Side-chain changes in a nanobody designed against quinol monooxygenase

Target, quinol monooxygenase: MENVVITAVLSSKPGMEESLYKVLQKVVEPSRNEEGCMTYQLHQSLDDVGTFIFYEIWKNEEAVQSHIMSEHYKAYREQAESLIETRHVYRMKMV

Starting nanobody (numbered sequentially) and first template: QVQLVESGGGLVQPGRSLRLSCAASGYTISTELMAWYRQAPGKQRELVASISGSGITMYADSVKGRFTISRDNGKNTVYLQMNSLKPEDTAVYYCNVVFENYWGQGTQVTVSS

Computed backbone of the complex, before any changes:
């Protein structure tokens, strides 16, 4: 089974940059602690402080499905909903 | 242009079954992680079931053993078979492409005697 690589690109609503950052920070450590999580990194753009990227590597599809059903993922999605302008998720492979 | 259209909801008595359908148009869902969510009045939307592009399924504890998610990629459609329905299952059910911003309008399921 091939590892699942995910990049999530998030942009905050104007004025919500710090609030979004705080919400996104909270989900990192619990996600890293999931059995199937191989990598979970939060990056902030140097050129636009309201742009963030999650870079994630999961053991397999089941690990991803477990992640989206977790309480910490649910909390992150709920708390971020009103703060986010756009969110785009890409399923990736290394080339 | 992208539409997800849920159907199959209704009013049923406890213990009965319903089958929900989610038909996608304007977007091919065959490789997508698809999910059913539900939202009861005054409650937050919760994930009920998901199915990966390769067919791996996962369920919330509250519905495990009673609900079955499936897909028919030839019809670009995802289903939720709901057996042994309980009043607690009363909600608007939404189909969702998990990693996109595509949501259906929802279908009402009411379980009441």
């Amino acid at each position: 089974m091939e590892n699942v690589v995910i990049t999530a690109v998030l942009s905050s609503k104007p004025g919500m940059e710090e609030s979004l950052y705080k919400v996104l920070q909270k989900v990192v450590e619990p996600s890293r602690n999931e059995e199937g999580c191989m990598t979970y990194q939060l990056h902030q753009s140097l050129d636009d402080v309201g742009t963030f990227i999650f870079y994630e590597i999961w053991k397999n599809e089941e690990a991803v499905q477990s992640h989206i059903m977790s309480e910490h993922y649910k909390a992150y999605r709920e708390q971020a909903e009103s703060l986010i302008e756009t969110r785009h998720v890409y399923r990736m492979k290394m080339v | 242009q992208v539409q997800l259209v849920e159907s199959g909801g209704g009013l049923v008595q406890p213990g009965r079954s319903l089958r929900l359908s989610c038909a996608a148009s304007g977007y091919t869902i065959s490789t997508e992680l698809m999910a059913w969510y539900r939202q009861a009045p005054g409650k937050q939307r919760e994930l009920v079931a998901s199915i990966s592009g390769s067919g791996i399924t996962m369920y919330a504890d509250s519905v495990k053993g009673r609900f079955t998610i499936s897909r028919d990629n030839g019809k670009n459609t995802v289903y939720l078979q709901m057996n042994s329905l309980k009043p607690e299952d009363t909600a608007v059910y939404y189909c969702n492409v998990v990693f996109e911003n595509y949501w259906g309008q929802g279908t009402q399921v009411t379980v009441s005697s």

All structures and binding effects were model predictions, and experiments might show otherwise.

Trial 1 changed nanobody glutamate 32 to aspartate and leucine 33 to glutamate. Glu32 had formed a salt bridge with target Arg91, and Leu33 had rested against target Gln65. Predicted affinity decreased sharply, and no reliable binding mode emerged. Aspartate may have been too short for the bridge, or Glu33 repelled by target Glu61.

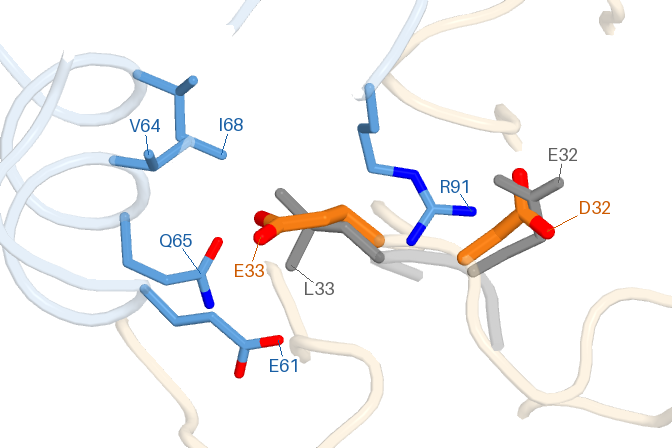
Glutamate 32 to aspartate and leucine 33 to glutamate (old side chains gray, new orange), with target Glu61, Gln65 and Arg91 (blue). The close-ups each come from a single predicted structure, whose polar contacts are dashed; the discussion ignores those that don't recur across predictions.

Trial 2 changed serine 50 to leucine and valine 98 to tryptophan. Ser50 had hydrogen-bonded to target Gln65, and Val98 had touched target Ile68. A large decrease in predicted affinity followed. The complex could not be modelled confidently, but leucine's inability to make the serine's hydrogen bond may have contributed.

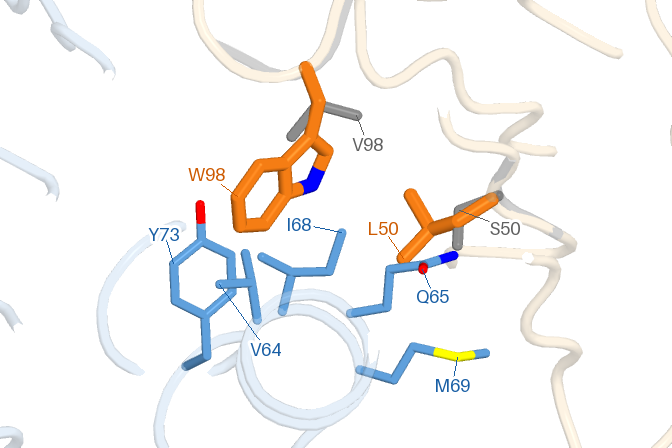
Serine 50 to leucine and valine 98 to tryptophan, overlaid on the template pose near target Gln65 and Ile68.

Trial 3 changed serine 52 to aspartate, replacing a hydrogen-bond partner of target Glu61. Predicted affinity fell steeply, leaving the nanobody's placement uncertain. Repulsion between neighboring carboxylates was the likely cause.

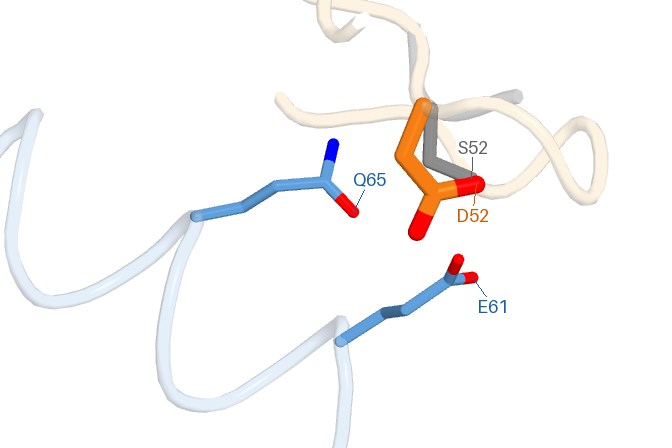
Serine 52 to aspartate, overlaid on the template pose near target Glu61 and Gln65.

Trial 4 combined leucine 33 to asparagine with serine 52 to lysine, at positions contacting target Gln65 and Glu61, respectively. Predicted affinity decreased greatly, and no dependable pose was found. Lost hydrophobic packing or lysine's length may have outweighed any charge attraction.

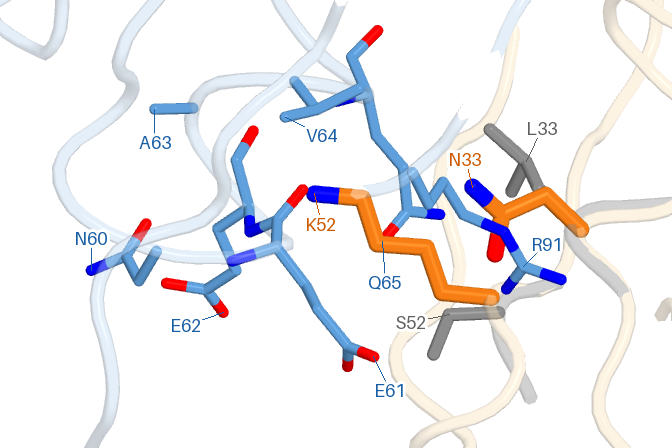
Leucine 33 to asparagine and serine 52 to lysine, overlaid on the template pose near target Glu61 and Gln65.

Trial 5 changed threonine 57 to leucine and methionine 58 to glutamine. Thr57 had grazed target Gln65, whereas Met58 had lain across target Glu62, Gln65, Ser66 and Met69. Predicted affinity decreased. Leu57 stayed peripheral, while Gln58 hydrogen-bonded to target Ser66 but lost target Glu62. The new bonds perhaps failed to repay the cost of burying an amide.

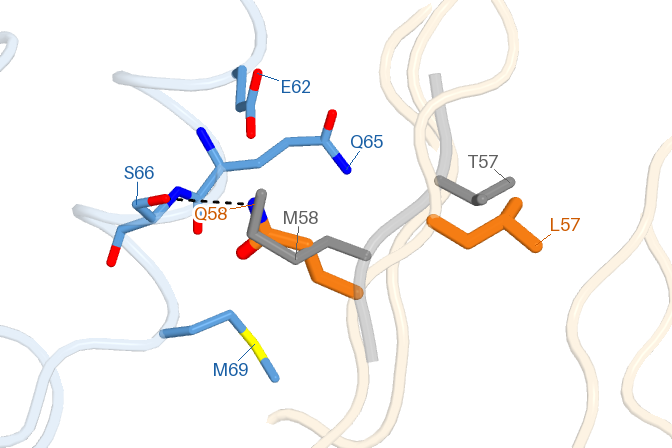
Threonine 57 to leucine and methionine 58 to glutamine, with target Glu62, Gln65, Ser66 and Met69.

Trial 6 changed serine 50 to threonine and isoleucine 51 to valine. Ser50 had hydrogen-bonded to target Gln65, which Ile51 scarcely reached. Predicted affinity increased, and both changes entered the template. Thr50 kept the bond, Val51 remained marginal, and contact with target Ile68 passed from nanobody Val98 to Phe99. Threonine's branching may have steadied the hydroxyl, although neither change was tested alone.

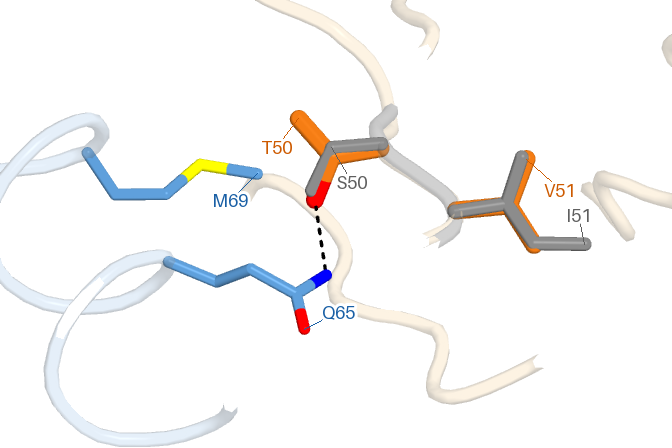
Serine 50 to threonine and isoleucine 51 to valine, with target Gln65 and Met69.

Trial 7 changed phenylalanine 99 to valine. This CDR3 ring had nestled among target Ile6, Val64, Ile68, Val89 and Arg91. Predicted affinity dropped sharply, with no reliable pose. Valine was probably too small to span this mostly hydrophobic patch between helix and strands.

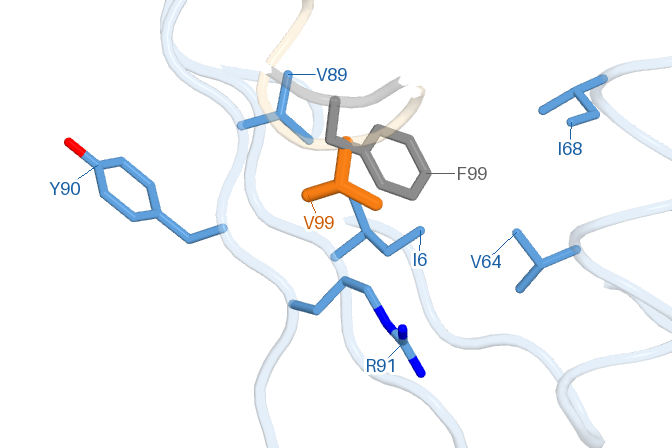
Phenylalanine 99 to valine, with target Ile6, Val64, Ile68 and Val89.

Trial 8 changed threonine 50 to asparagine, replacing the hydroxyl bonded to target Gln65. The result was a decrease in predicted affinity. Asn50 still hydrogen-bonded to that glutamine, but nanobody Phe99 lost target Ile68, suggesting that shape mattered alongside polarity.

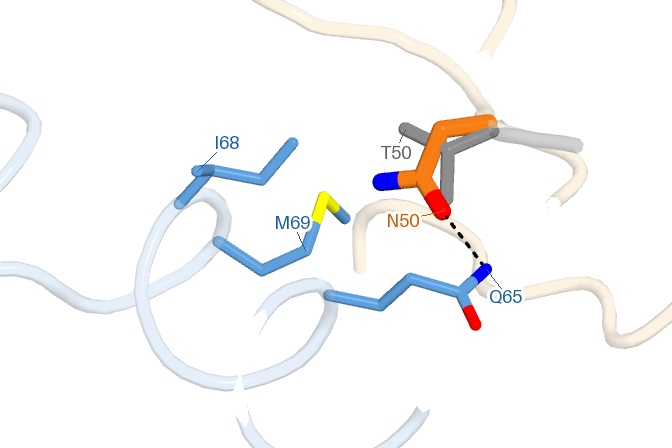
Threonine 50 to asparagine, with target Gln65, Ile68 and Met69.

Trial 9 changed methionine 58 to tyrosine and phenylalanine 99 to tyrosine. Met58 had covered the target helix from Glu62 to Met69, and Phe99 the hydrophobic patch. Predicted affinity decreased greatly, and the binding mode was unresolved. A rigid ring at 58 or a buried hydroxyl at 99 could have been responsible.

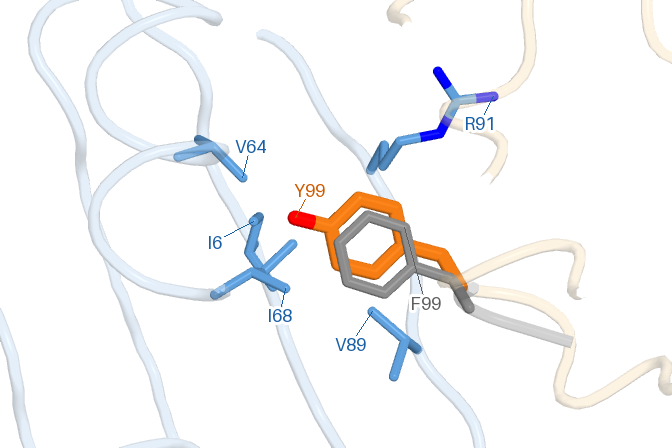
Phenylalanine 99 to tyrosine, with target Ile6, Val64, Ile68 and Val89.

Trial 10 paired threonine 50 to tyrosine with methionine 58 to isoleucine. Both original residues had contacted target Gln65, with Met58 extending along its helix. The loss of predicted affinity was large, and no trustworthy complex resulted. Tyrosine may have crowded the helix, and branched isoleucine may have followed its surface poorly.

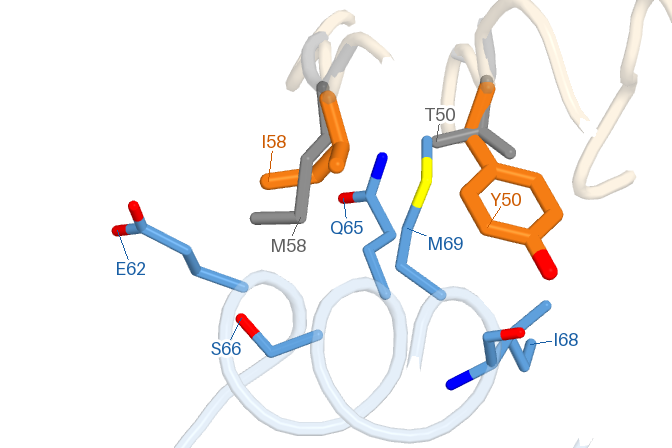
Threonine 50 to tyrosine and methionine 58 to isoleucine, overlaid on the template pose near target Gln65 and Met69.

Trial 11 changed phenylalanine 99 to lysine, at the patch around target Ile6 and Val89. Predicted affinity fell steeply. The nanobody could not be placed reliably, plausibly because burying a charge among nonpolar residues is costly.

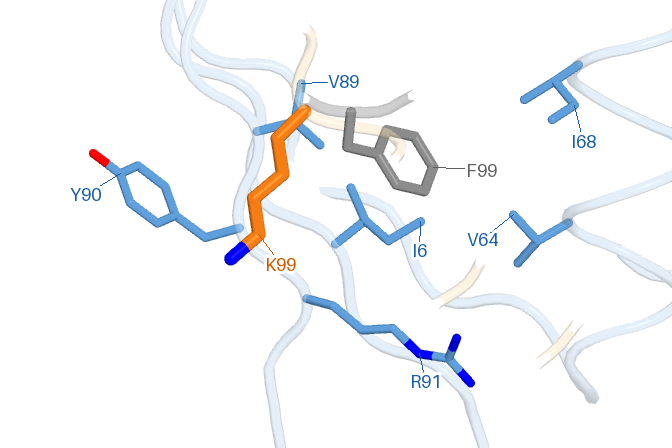
Phenylalanine 99 to lysine, with target Ile6, Val89 and Arg91.

Trial 12 changed serine 54 to arginine and asparagine 101 to lysine. Ser54 had hydrogen-bonded to target Glu61, and Asn101 had brushed target Arg77. Predicted affinity decreased. Arg54 reached target Met1 and formed a salt bridge with target Glu62, while Lys101 hydrogen-bonded to target His88. These gains apparently did not offset losing the serine's bond, nanobody Thr31's backbone bond to target Arg91, and Phe99's contact with target Ile68.

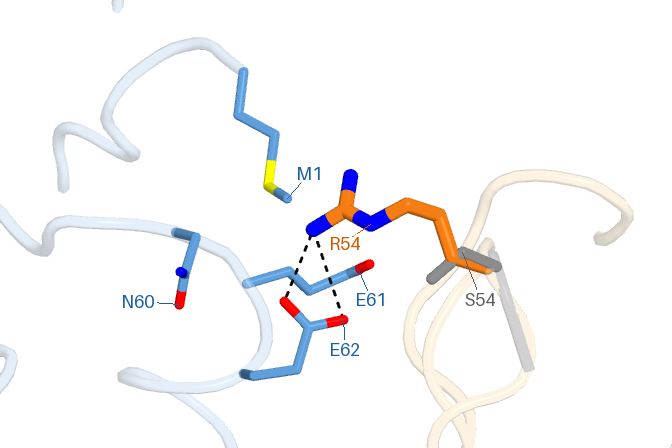
Serine 54 to arginine near target Met1, Glu61 and Glu62, with the template overlaid on the new pose.

Trial 13 changed threonine 50 to isoleucine, exchanging the hydroxyl that engaged target Gln65 for hydrocarbon. Predicted affinity went down. Ile50 lay against target Gln65 and Ile68 without a hydrogen bond, and nanobody Leu47 lost its contact with the latter. Packing seemed an inadequate substitute for a compact polar group.

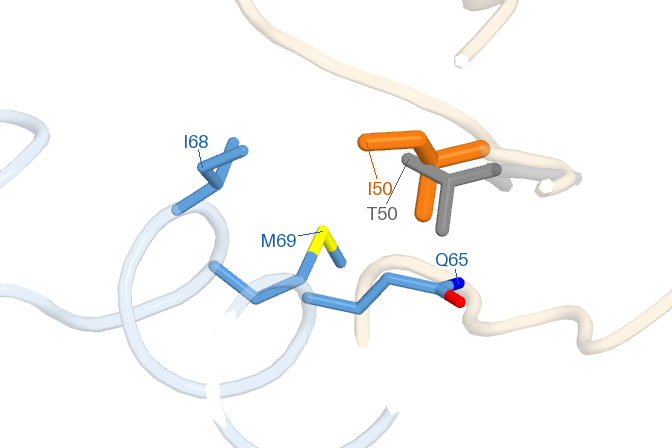
Threonine 50 to isoleucine, with target Gln65, Ile68 and Met69.

Trial 14 changed valine 98 to tryptophan. In the template, Val98 had only skimmed target Ile68. Predicted affinity increased, and the variant became the template. Trp98 packed against target Ile68 and Val89, probably filling the hydrophobic patch more fully. Nanobody Gln44 and the Gly53 backbone gained hydrogen bonds to target Glu81 and Glu61, respectively, although Thr31 lost its bond to target Arg91 and Phe99 its contact with target Ile68. The decrease in trial 2 thus probably reflected Leu50 or its combination with tryptophan.

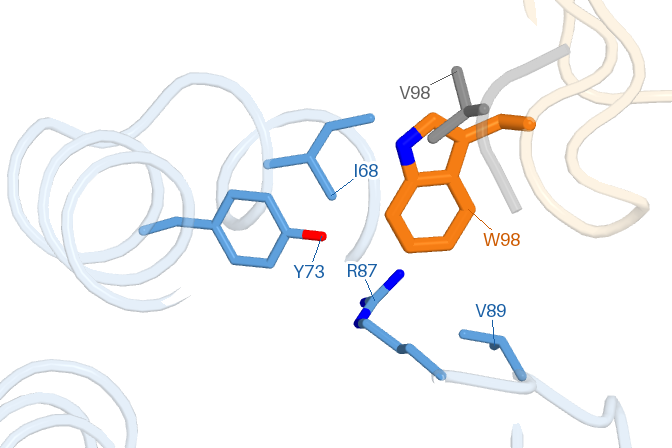
Valine 98 to tryptophan, with target Ile68, Tyr73, Arg87 and Val89.

Trial 15 changed leucine 33 to tyrosine, where the leucine had leaned on target Gln65. Predicted affinity decreased sharply. Tyr33 contacted target Glu61, Val64 and Gln65 and hydrogen-bonded to the glutamate, as did nanobody Ser52 and Ser54. However, nanobody Gln44, Thr50 and Gly53 lost hydrogen bonds, suggesting that the larger ring disturbed a more favorable arrangement.

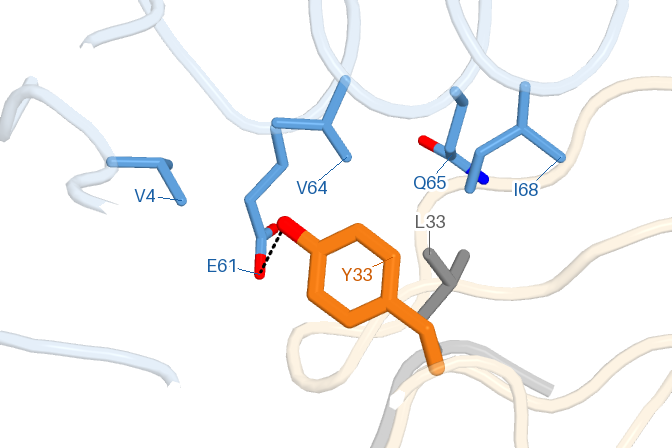
Leucine 33 to tyrosine, with target Glu61, Val64 and Gln65.

Trial 16 changed threonine 50 to phenylalanine and tyrosine 59 to methionine. Thr50 had bonded to target Gln65, while Tyr59 had hardly met target Met69. Predicted affinity showed a large decrease, without a credible pose. Bulk and a missing hydroxyl at 50 offered a plausible explanation, though Met59 may have contributed.

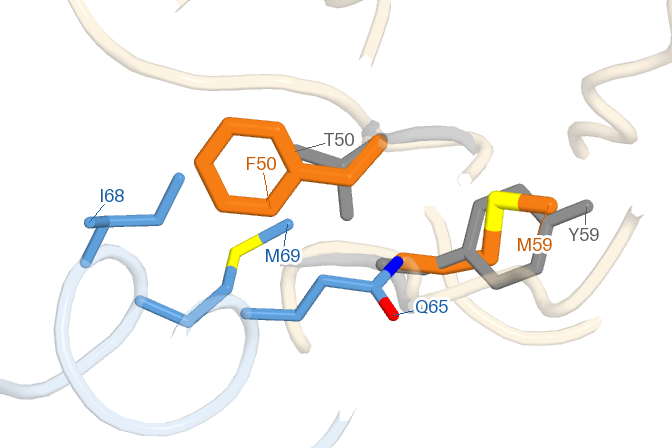
Threonine 50 to phenylalanine and tyrosine 59 to methionine, overlaid on the template pose near target Gln65 and Met69.

Trial 17 changed isoleucine 56 to threonine and glutamate 100 to arginine. Ile56 had touched target Glu62 and made a backbone hydrogen bond to target Gln65, while Glu100 had formed a salt bridge with target Arg91. Predicted affinity increased, and both changes were kept. Thr56 preserved the isoleucine's contacts and added a hydrogen bond to target Glu62, whereas Arg100 merely grazed target Arg91. The new bond may have helped, but the changes were not separated, and the contacts revealed no benefit from arginine.

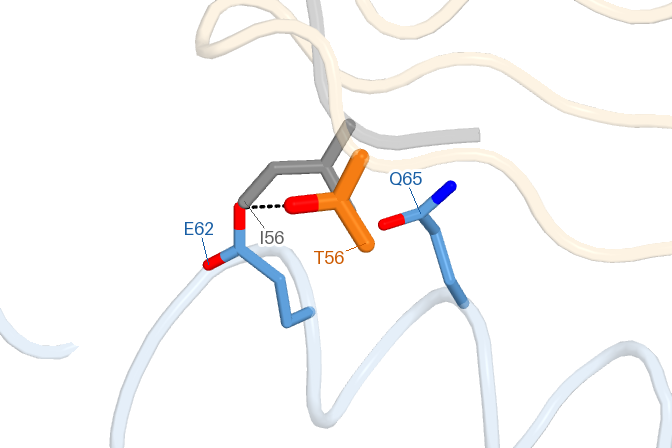
Isoleucine 56 to threonine, with target Glu62 and Gln65.

The best design carried Thr50, Val51, Thr56, Trp98 and Arg100. Its interface was confidently modelled, and its predicted affinity was far above that of the starting nanobody.

Final sequence: QVQLVESGGGLVQPGRSLRLSCAASGYTISTELMAWYRQAPGKQRELVATVSGSGTTMYADSVKGRFTISRDNGKNTVYLQMNSLKPEDTAVYYCNVWFRNYWGQGTQVTVSS

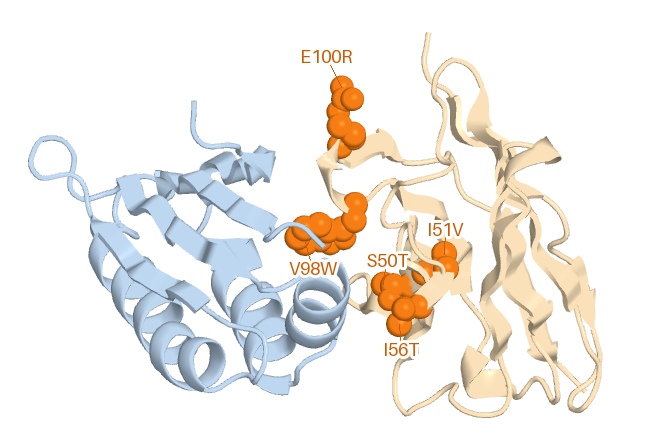
The final complex, with the target pale blue, the nanobody pale orange and changed side chains as orange spheres.

Overall, the predictions favored large aromatic residues, nanobody Trp98 and Phe99, over the target's hydrophobic patch of Val4, Ile6, Ile68 and Val89. Facing target Glu61, Glu62 and Gln65, they favored small hydroxyl residues at nanobody positions 50, 52 and probably 56, with Leu33 and Met58 supplying nonpolar packing. Nanobody Glu32 retained its salt bridge to target Arg91, and framework Gln44 and Leu47, never varied, extended the interface. The predictions argued against side chains larger than threonine at 50, tyrosine at 33, a negative charge at 52, and small or charged residues at 99, and new contacts alone did not guarantee higher predicted affinity.